The target is a Planctomycetia protein annotated as similar to (di)nucleoside polyphosphate hydrolase.

Target sequence: MLDWIKVAGKLAYDRPTRERLLGYRPVVICLIQSLERDAFLFVQPAAGRGAWMPPQEGIPPNASVEEATSQCLNVELGVSRNQMHFRRSVWLGRKAIPERQGSRDVEFSIRPMQGKAYYGSLSKVAEDTLITCNPAEVSGHEWMSMAEIRDRMTGNSDRKRELLRVLFAKLVQMEL

Starting minibinder: MSDDELDDIQDRIIQDSLVALIDYLARNRPGLSDETKLQIVIAFHYALSAILMTLRAIYKRSQQ

The predicted pose of the binder on its target:
């Protein structure tokens, strides 16, 4: 039998758990900075040849943002926990999802999906780390300088550009 | 007041209120089942979240 205080305490102290209960799927966007320079690891999703973005992953029930970041880097990029140096995470906000896109159930919720609850994380990784992309999730990866990121952003939707701007401002205090 | 500041205030109010409720139930309602105590905490979270969202909307309207 689960200790009710432990379960209720999780709800009190863990914002992803609160968001999930309200029907918002918690997601972390993982900003990965080079240990050597102001460069960041971006990926291209396997499906649809979408825009280059930092990798992102759903936050499983009972996982912290740090644990979800570690899982994301490991599963999508083959980066082990010993190769990543987690620095911090931040709340980015809720985004409601149109009915068509929100058909997926939110695990641990009594509601169907209402939207996503976005978190950003910052981790550092050496640029010479072997990156082994999971081909089911990622079709390409690239270390990008700030100039390269700004150039690539011109092809992104307004929403994705704003998300990147906020992510960089909050996690690394850099203006895109 | 920015949206980030309002988010932080709301998150803090929710956390502190849930902690206080959990402490109250643990100390003062030992006769309630574990399931009932958890359901009370969950229901309170829903109610408090709705109240704070409404108050935030009122506050933001008053600033325009």
């Amino acid at each position: 039998m689960l200790d009710w205080i432990k379960v209720a305490g999780k709800l009190a102290y863990d914002r992803p758990t609160r968001e999930r209960l309200l029907g918002y799927r918690p997601v972390v966007i993982c900003l990965i900075q080079s240990l050597e320079r102001d460069a960041f690891l971006f990926v291209q999703p396997a499906a649809g040849r979408g825009a280059w973005m930092p990798p992102q992953e759903g936050i499983p029930p009972n996982a912290s943002v740090e644990e979800a970041t570690s899982q994301c880097l490991n599963v999508e990029l083959g980066v082990s926990r010993n190769q990543m140096h987690f620095r911090r995470s931040v709340w980015l906000g809720r985004k409601a999802i149109p009915e068509r896109q929100g058909s997926r159930d939110v695990e641990f919720s009594i509601r169907p999906m209402q939207g996503k609850a976005y978190y950003g994380s910052l981790s550092k990784v050496a640029e010479d780390t072997l990156i082994t992309c999971n081909p089911a999730e990622v079709s390409g990866h690239e270390w990008m300088s700030m100039a390269e990121i700004r150039d690539r952003m011109t092809g992104n939707s307004d929403r994705k550009r704003e998300l990147l701007r906020v992510l960089f401002a909050k996690l690394v205090q850099m203006e895109l | 007041m920015s949206d980030d500041e309002l988010d932080d205030i709301q998150d803090r109010i929710i956390q502190d209120s849930l902690v206080a409720l959990i402490d109250y139930l643990a100390r003062n309602r030992p006769g309630l089942s574990d399931e009932t105590k958890l359901q009370i905490v969950i229901a309170f979270h829903y109610a408090l979240s709705a109240i704070l969202m409404t108050l935030r909307a009122i506050y933001k309207r008053s600033q325009q």

All structures and effects described here are computed predictions, plausible but never checked by measurement.

## Step 1: K37E

The starting design is our first reference, and its K37, on helix 2, rests against target W4. Next to the reference, the K37E variant is predicted to bind worse, so the edit is dropped. E37 keeps the W4 contact and adds a hydrogen bond to it. Binder A26 loses W4, while binder Y46 gains target I110 and R111. These mixed changes don't clearly explain the loss.

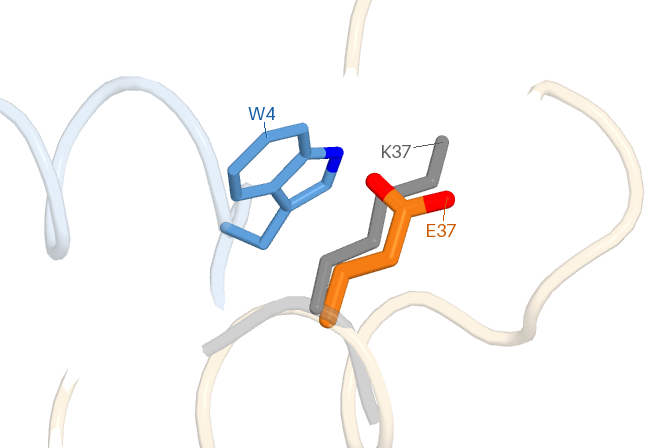
K37E beside target W4, with the old side chain gray, the new one orange and the target blue. These views use one predicted model apiece and draw its polar contacts as dashes; some don't hold up in repeat predictions, and the text doesn't count them.

## Step 2: D7W/L18G/I22L

On binder helix 1, D7 hydrogen-bonds to target W91, L18 covers target L11 and A12, and I22 meets target W4 and A8. In the model, this variant binds far less strongly than the reference and is discarded. No reliable pose emerges. I suspect glycine, which removes a hydrophobic side chain and tends to destabilize helices, but the edits can't be separated.

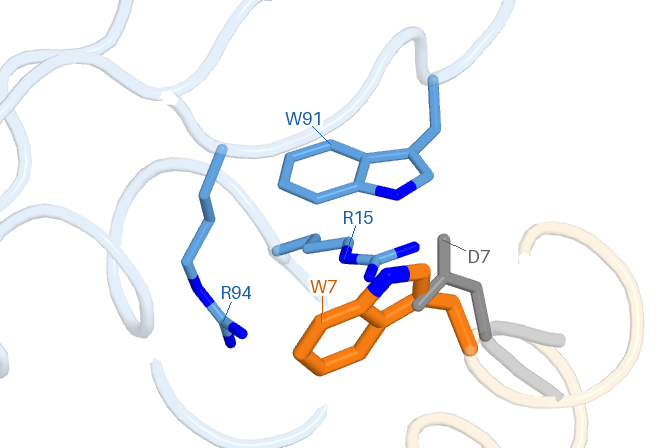
D7W overlaid on the earlier pose, with target R15, W91 and R94.

## Step 3: D7E/L18F/H45V

Binder D7 touches target W91, L18 touches target L11 and A12, and H45, on helix 2, sits among target L11, R18 and L22. The result is computed to be a much looser binder than the reference, which stays. E7 adds a salt bridge to target R15, and F18 keeps the leucine's partners. V45 trades target R18 for L21, and binder L38 loses target A8. Valine may be too small here, or phenylalanine too bulky at 18.

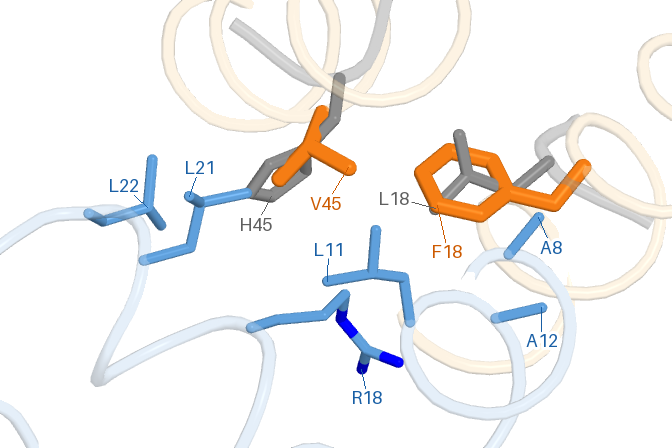
H45V and L18F among target A8, L11, A12, R18, L21 and L22.

## Step 4: Q15L/D34W/L38I

Binder Q15 leans on target Y13, while on helix 2, D34 meets target W4 and L38 meets target V7 and A8. As I read the prediction, this set is a large loss for binding, and it is dropped. The complex is too uncertain to give contacts. Crowding near target W4 or a poorly fitting branched isoleucine could be responsible.

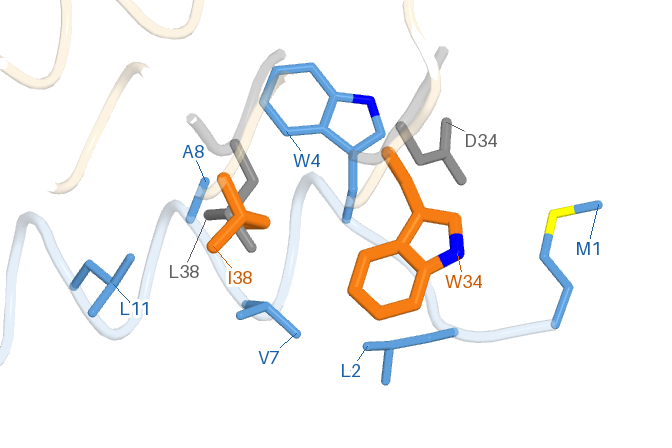
L38I and D34W with target M1, L2, W4, V7, A8 and L11.

## Step 5: D4W/K37L/Y46W

Binder D4 forms a salt bridge with target K170, and K37 touches target W4. Binder Y46 lies on target L21 and L22, hydrogen-bonding to the L21 backbone. The combination is predicted to disfavor complex formation and isn't kept. W4 of the binder contacts target V166 and K170 without the salt bridge, L37 still meets target W4, and W46 only grazes target L21 and R111. Binder I42 also loses target L21. The missing polar interactions plausibly contribute.

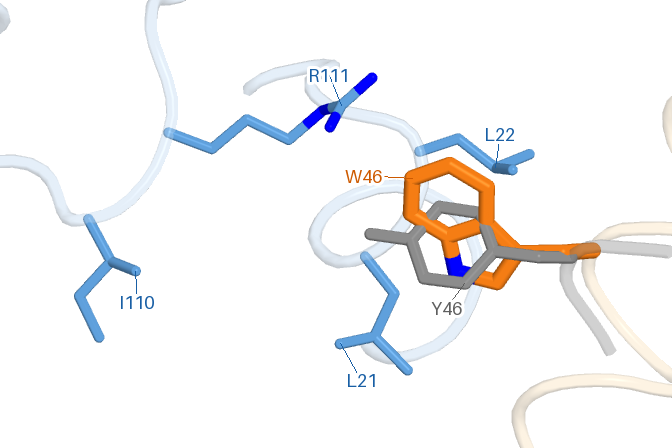
Y46W near target L21, L22, I110 and R111.

## Step 6: E35R/Y46N/S49H

On binder helix 2, E35 has no lasting target contact, Y46 engages target L21 and L22, and S49 touches L22. Next to the reference, this variant is predicted to bind about equally well, so nothing carries forward. R35 stays unengaged, H49 keeps target L22, and N46 merely brushes both leucines. Binder H45 shifts from target L11 to L21. The tyrosine's hydrogen bond seems dispensable, unless the other edits compensate.

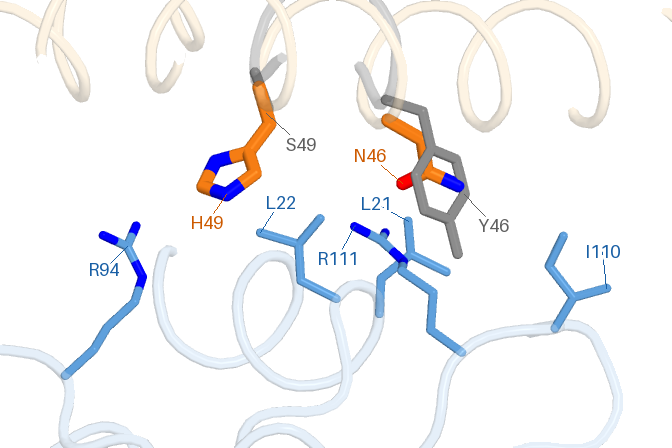
Y46N and S49H with target L21, L22, R94, I110 and R111.

## Step 7: A26L

Binder A26, late in helix 1, touches target W4. Assessed in the model, A26L binds about as strongly as the reference and isn't adopted. Leucine additionally reaches target I5, and binder H45 gains target L21, but binder Y46 exchanges its L21 interactions for target R111. The gains and losses may cancel.

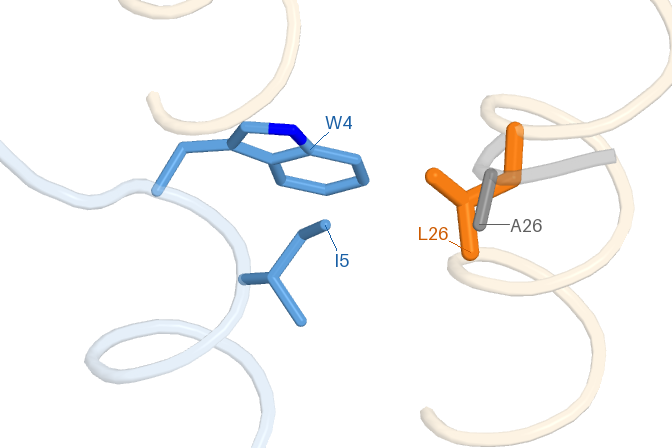
A26L beside target W4 and I5.

## Step 8: A26W/K37F/L38E

Binder A26 and K37 both contact target W4, and L38 covers target V7 and A8. The resulting design is predicted to be a far looser binder than the reference and is set aside. It cannot be placed with confidence. Glutamate at 38 would press a charge against nonpolar side chains, a likely penalty, though the new aromatics could also crowd target W4.

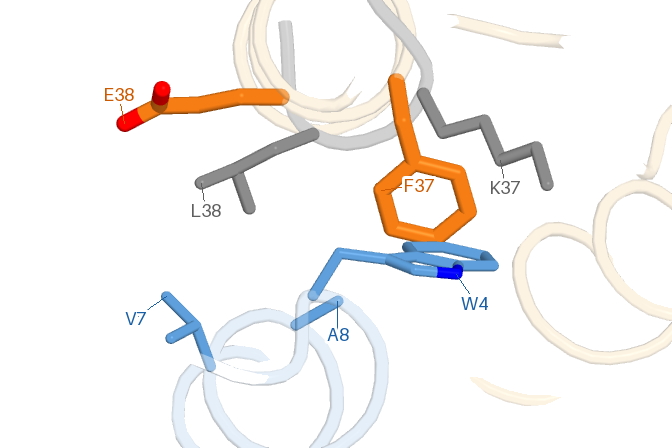
L38E and K37F overlaid on the earlier pose, with target W4, V7 and A8.

## Step 9: L25I

Binder L25 meets target W4 from helix 1. The way I see it, L25I is a non-event for predicted binding, and leucine stays. Isoleucine makes the same contact, suggesting that this spot accepts either hydrophobic shape.

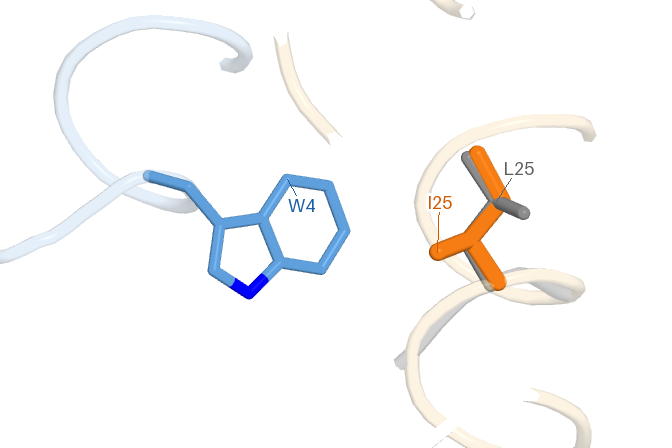
L25I against target W4.

## Step 10: I14N/L25I/L38D

Binder I14 lies along target R18, L25 against target W4, and L38 against target V7 and A8. These edits are expected to strongly disfavor complex formation, so the reference holds. There is no dependable pose to inspect. Since L25I was neutral alone, suspicion falls on I14N and L38D, which both replace hydrophobic contacts with short polar groups.

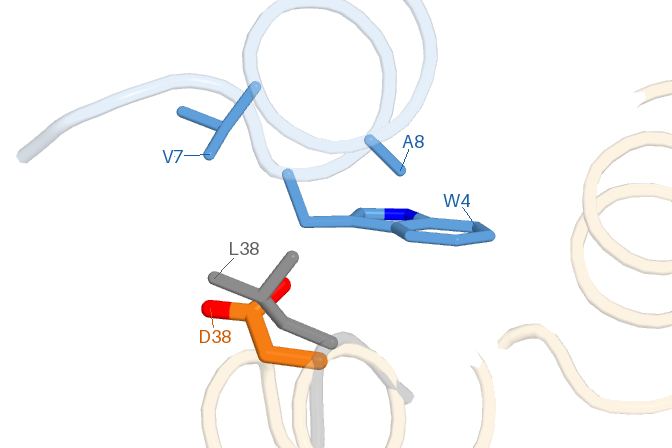
L38D overlaid on the earlier pose, with target W4, V7 and A8.

## Step 11: V19L

Binder V19, on helix 1, contacts target Y13. Next to the reference, V19L binds about equally well in the model and is left behind. Leucine adds target A12, while binder Y46 leaves target L21 and hydrogen-bonds to target R111. Touching more residues need not improve a design.

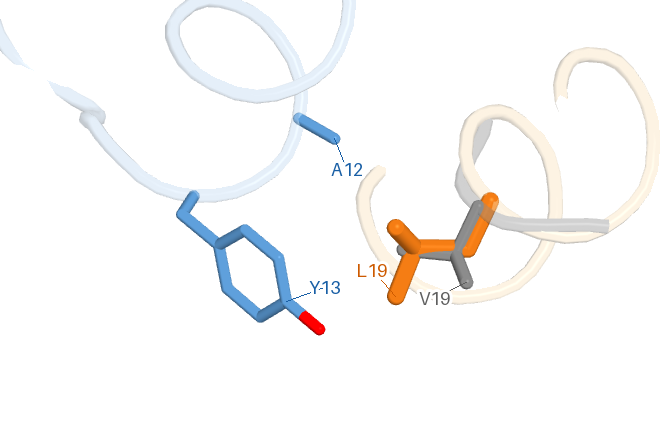
V19L beside target A12 and Y13.

## Step 12: Q15W/L18F/K37W

Binder Q15 touches target Y13, L18 touches target L11 and A12, and K37 touches target W4. This variant is computed to bind far less strongly than the reference and is rejected. No trustworthy arrangement is found. The large rings may keep the helices from seating closely. L18F also appeared in the poor step 3 variant, but neither step isolates it.

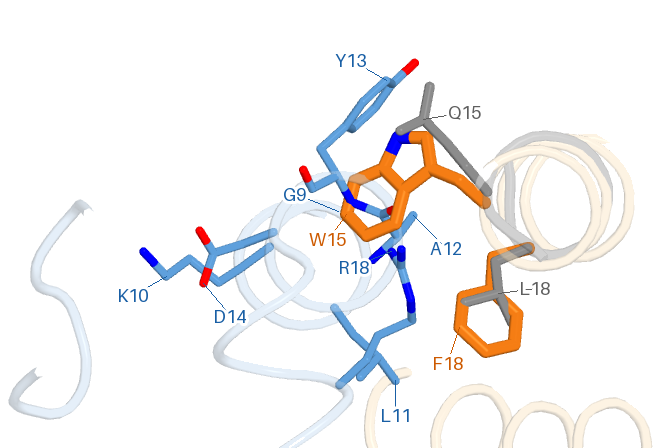
Q15W and L18F overlaid on the earlier pose, with target G9 through D14 and R18.

## Step 13: D34E

Binder D34 sits early in helix 2, against target W4. D34E yields a binder modelled to be about as tight as the reference, so aspartate remains. The longer side chain keeps W4 and hydrogen-bonds to the backbone of target M1. A bond to a chain end, probably mobile and solvated, may be worth little.

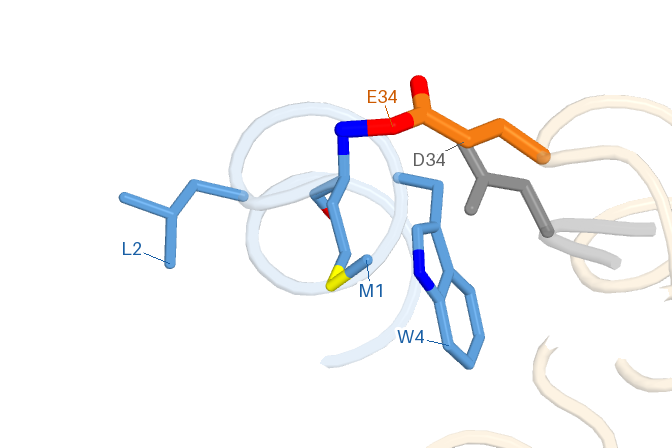
D34E with target M1, L2 and W4.

## Step 14: D11N/K37A/H45F

Binder D11, on helix 1, forms salt bridges with target R15 and R18. Binder K37 touches target W4, and H45 meets target L11, R18 and L22. To my eye, this is a predicted gain for binding, and the variant becomes the reference.

N11 gives up the salt bridges but still lies against target R15 and hydrogen-bonds to R18. A37 retains target W4, and F45 adds target L21 to the histidine's partners. A nonpolar ring plausibly suits this leucine-rich patch better, since histidine's nitrogens want water or hydrogen-bond partners. Still, this step cannot assign credit to any one edit.

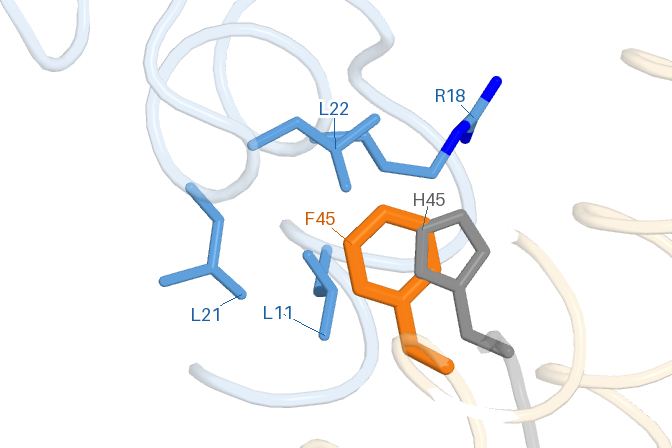
H45F among target L11, R18, L21 and L22.

## Step 15: N11Q

Binder N11 rests on target R15 and hydrogen-bonds to target R18. N11Q is predicted to favor complex formation and is carried forward into the reference. Glutamine keeps both interactions, while binder D7 stops packing against target W91. The contacts don't explain the gain, though the extra methylene may let the amide reach R18 more comfortably.

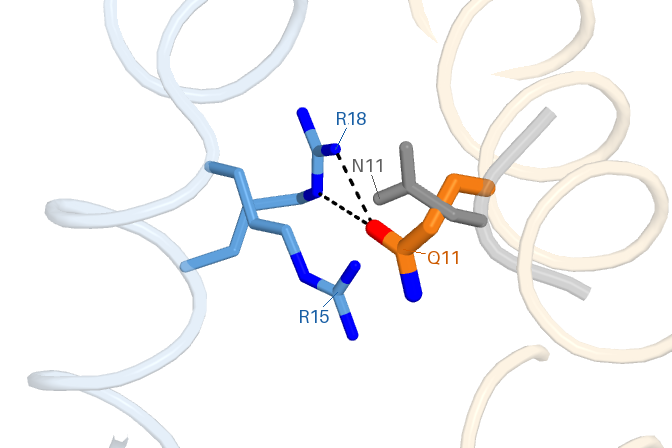
N11Q with target R15 and R18.

## Step 16: D4E/I22Q/F45I

Binder D4 pairs with target K170, I22 contacts target W4 and A8, and F45 covers target L11, R18, L21 and L22. Next to the reference, the variant is predicted to bind far worse and is dropped. Its placement is too uncertain to interpret. D4E preserves the charge, so the likelier causes are polarity at 22 and the missing ring at 45.

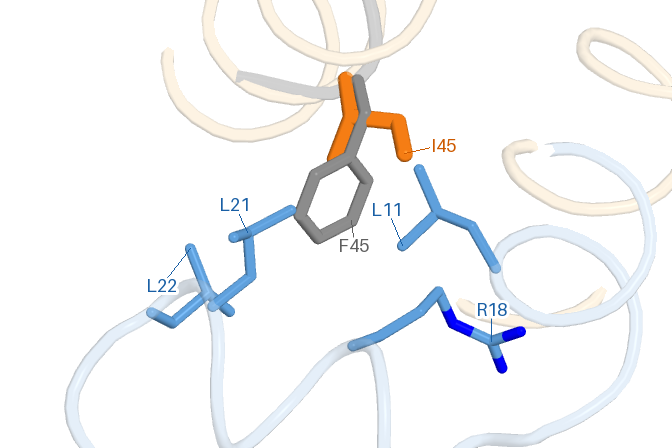
F45I overlaid on the earlier pose, with target L11, R18, L21 and L22.

## Step 17: A37K

Binder A37 touches target W4, and this edit restores the original lysine. The variant is expected to bind about as strongly as the reference, so alanine stays. Lysine also contacts W4. This suggests that the gain in step 14 came from D11N, H45F or both, with little help from K37A.

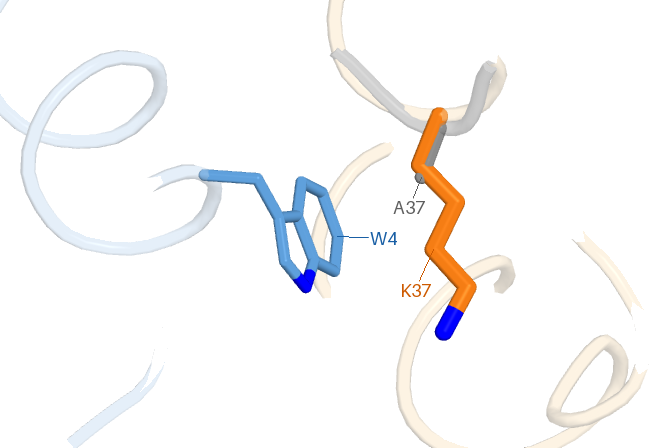
A37K beside target W4.

## The final design and what the target wants

The best design is the one from step 15, which differs from the start by D11Q/K37A/H45F. It is predicted to bind far better than the starting design, with a confidently modelled interface.

Final sequence: MSDDELDDIQQRIIQDSLVALIDYLARNRPGLSDETALQIVIAFFYALSAILMTLRAIYKRSQQ

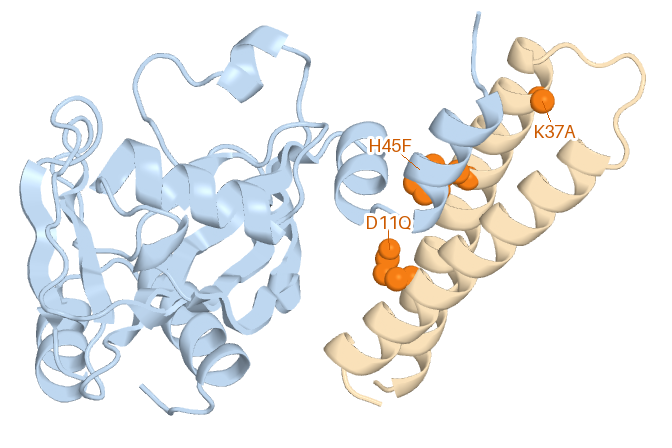
The final complex, with the target pale blue, the binder pale orange and the side chains from D11Q/K37A/H45F as orange spheres.

The predictions favor a pair of helices presenting a closely fitted hydrophobic face to the target's N-terminal helical region. Binder L18, I22, L38 and V41 supply aliphatic side chains for target W4, V7, A8, L11 and A12, while binder Q15 and V19 cover target Y13. The best design puts phenylalanine at 45 against the target's leucine patch. At binder position 11, facing target R15 and R18, a neutral amide suffices, and glutamine over asparagine is the only gain traced to a single edit. Binder D4 and D7 provide salt bridges to target K170 and R15.

Binder positions 19, 25, 26, 34 and 37 tolerate some substitution without predicted benefit, although glutamate at 37 is disfavored. The predictions also argue against polar or charged residues at 14, 22 and 38, glycine at 18, smaller branched residues at 45, and several bulky aromatics added together. Those warnings all come from combined edits, so they apply more firmly to the pattern than to any one substitution.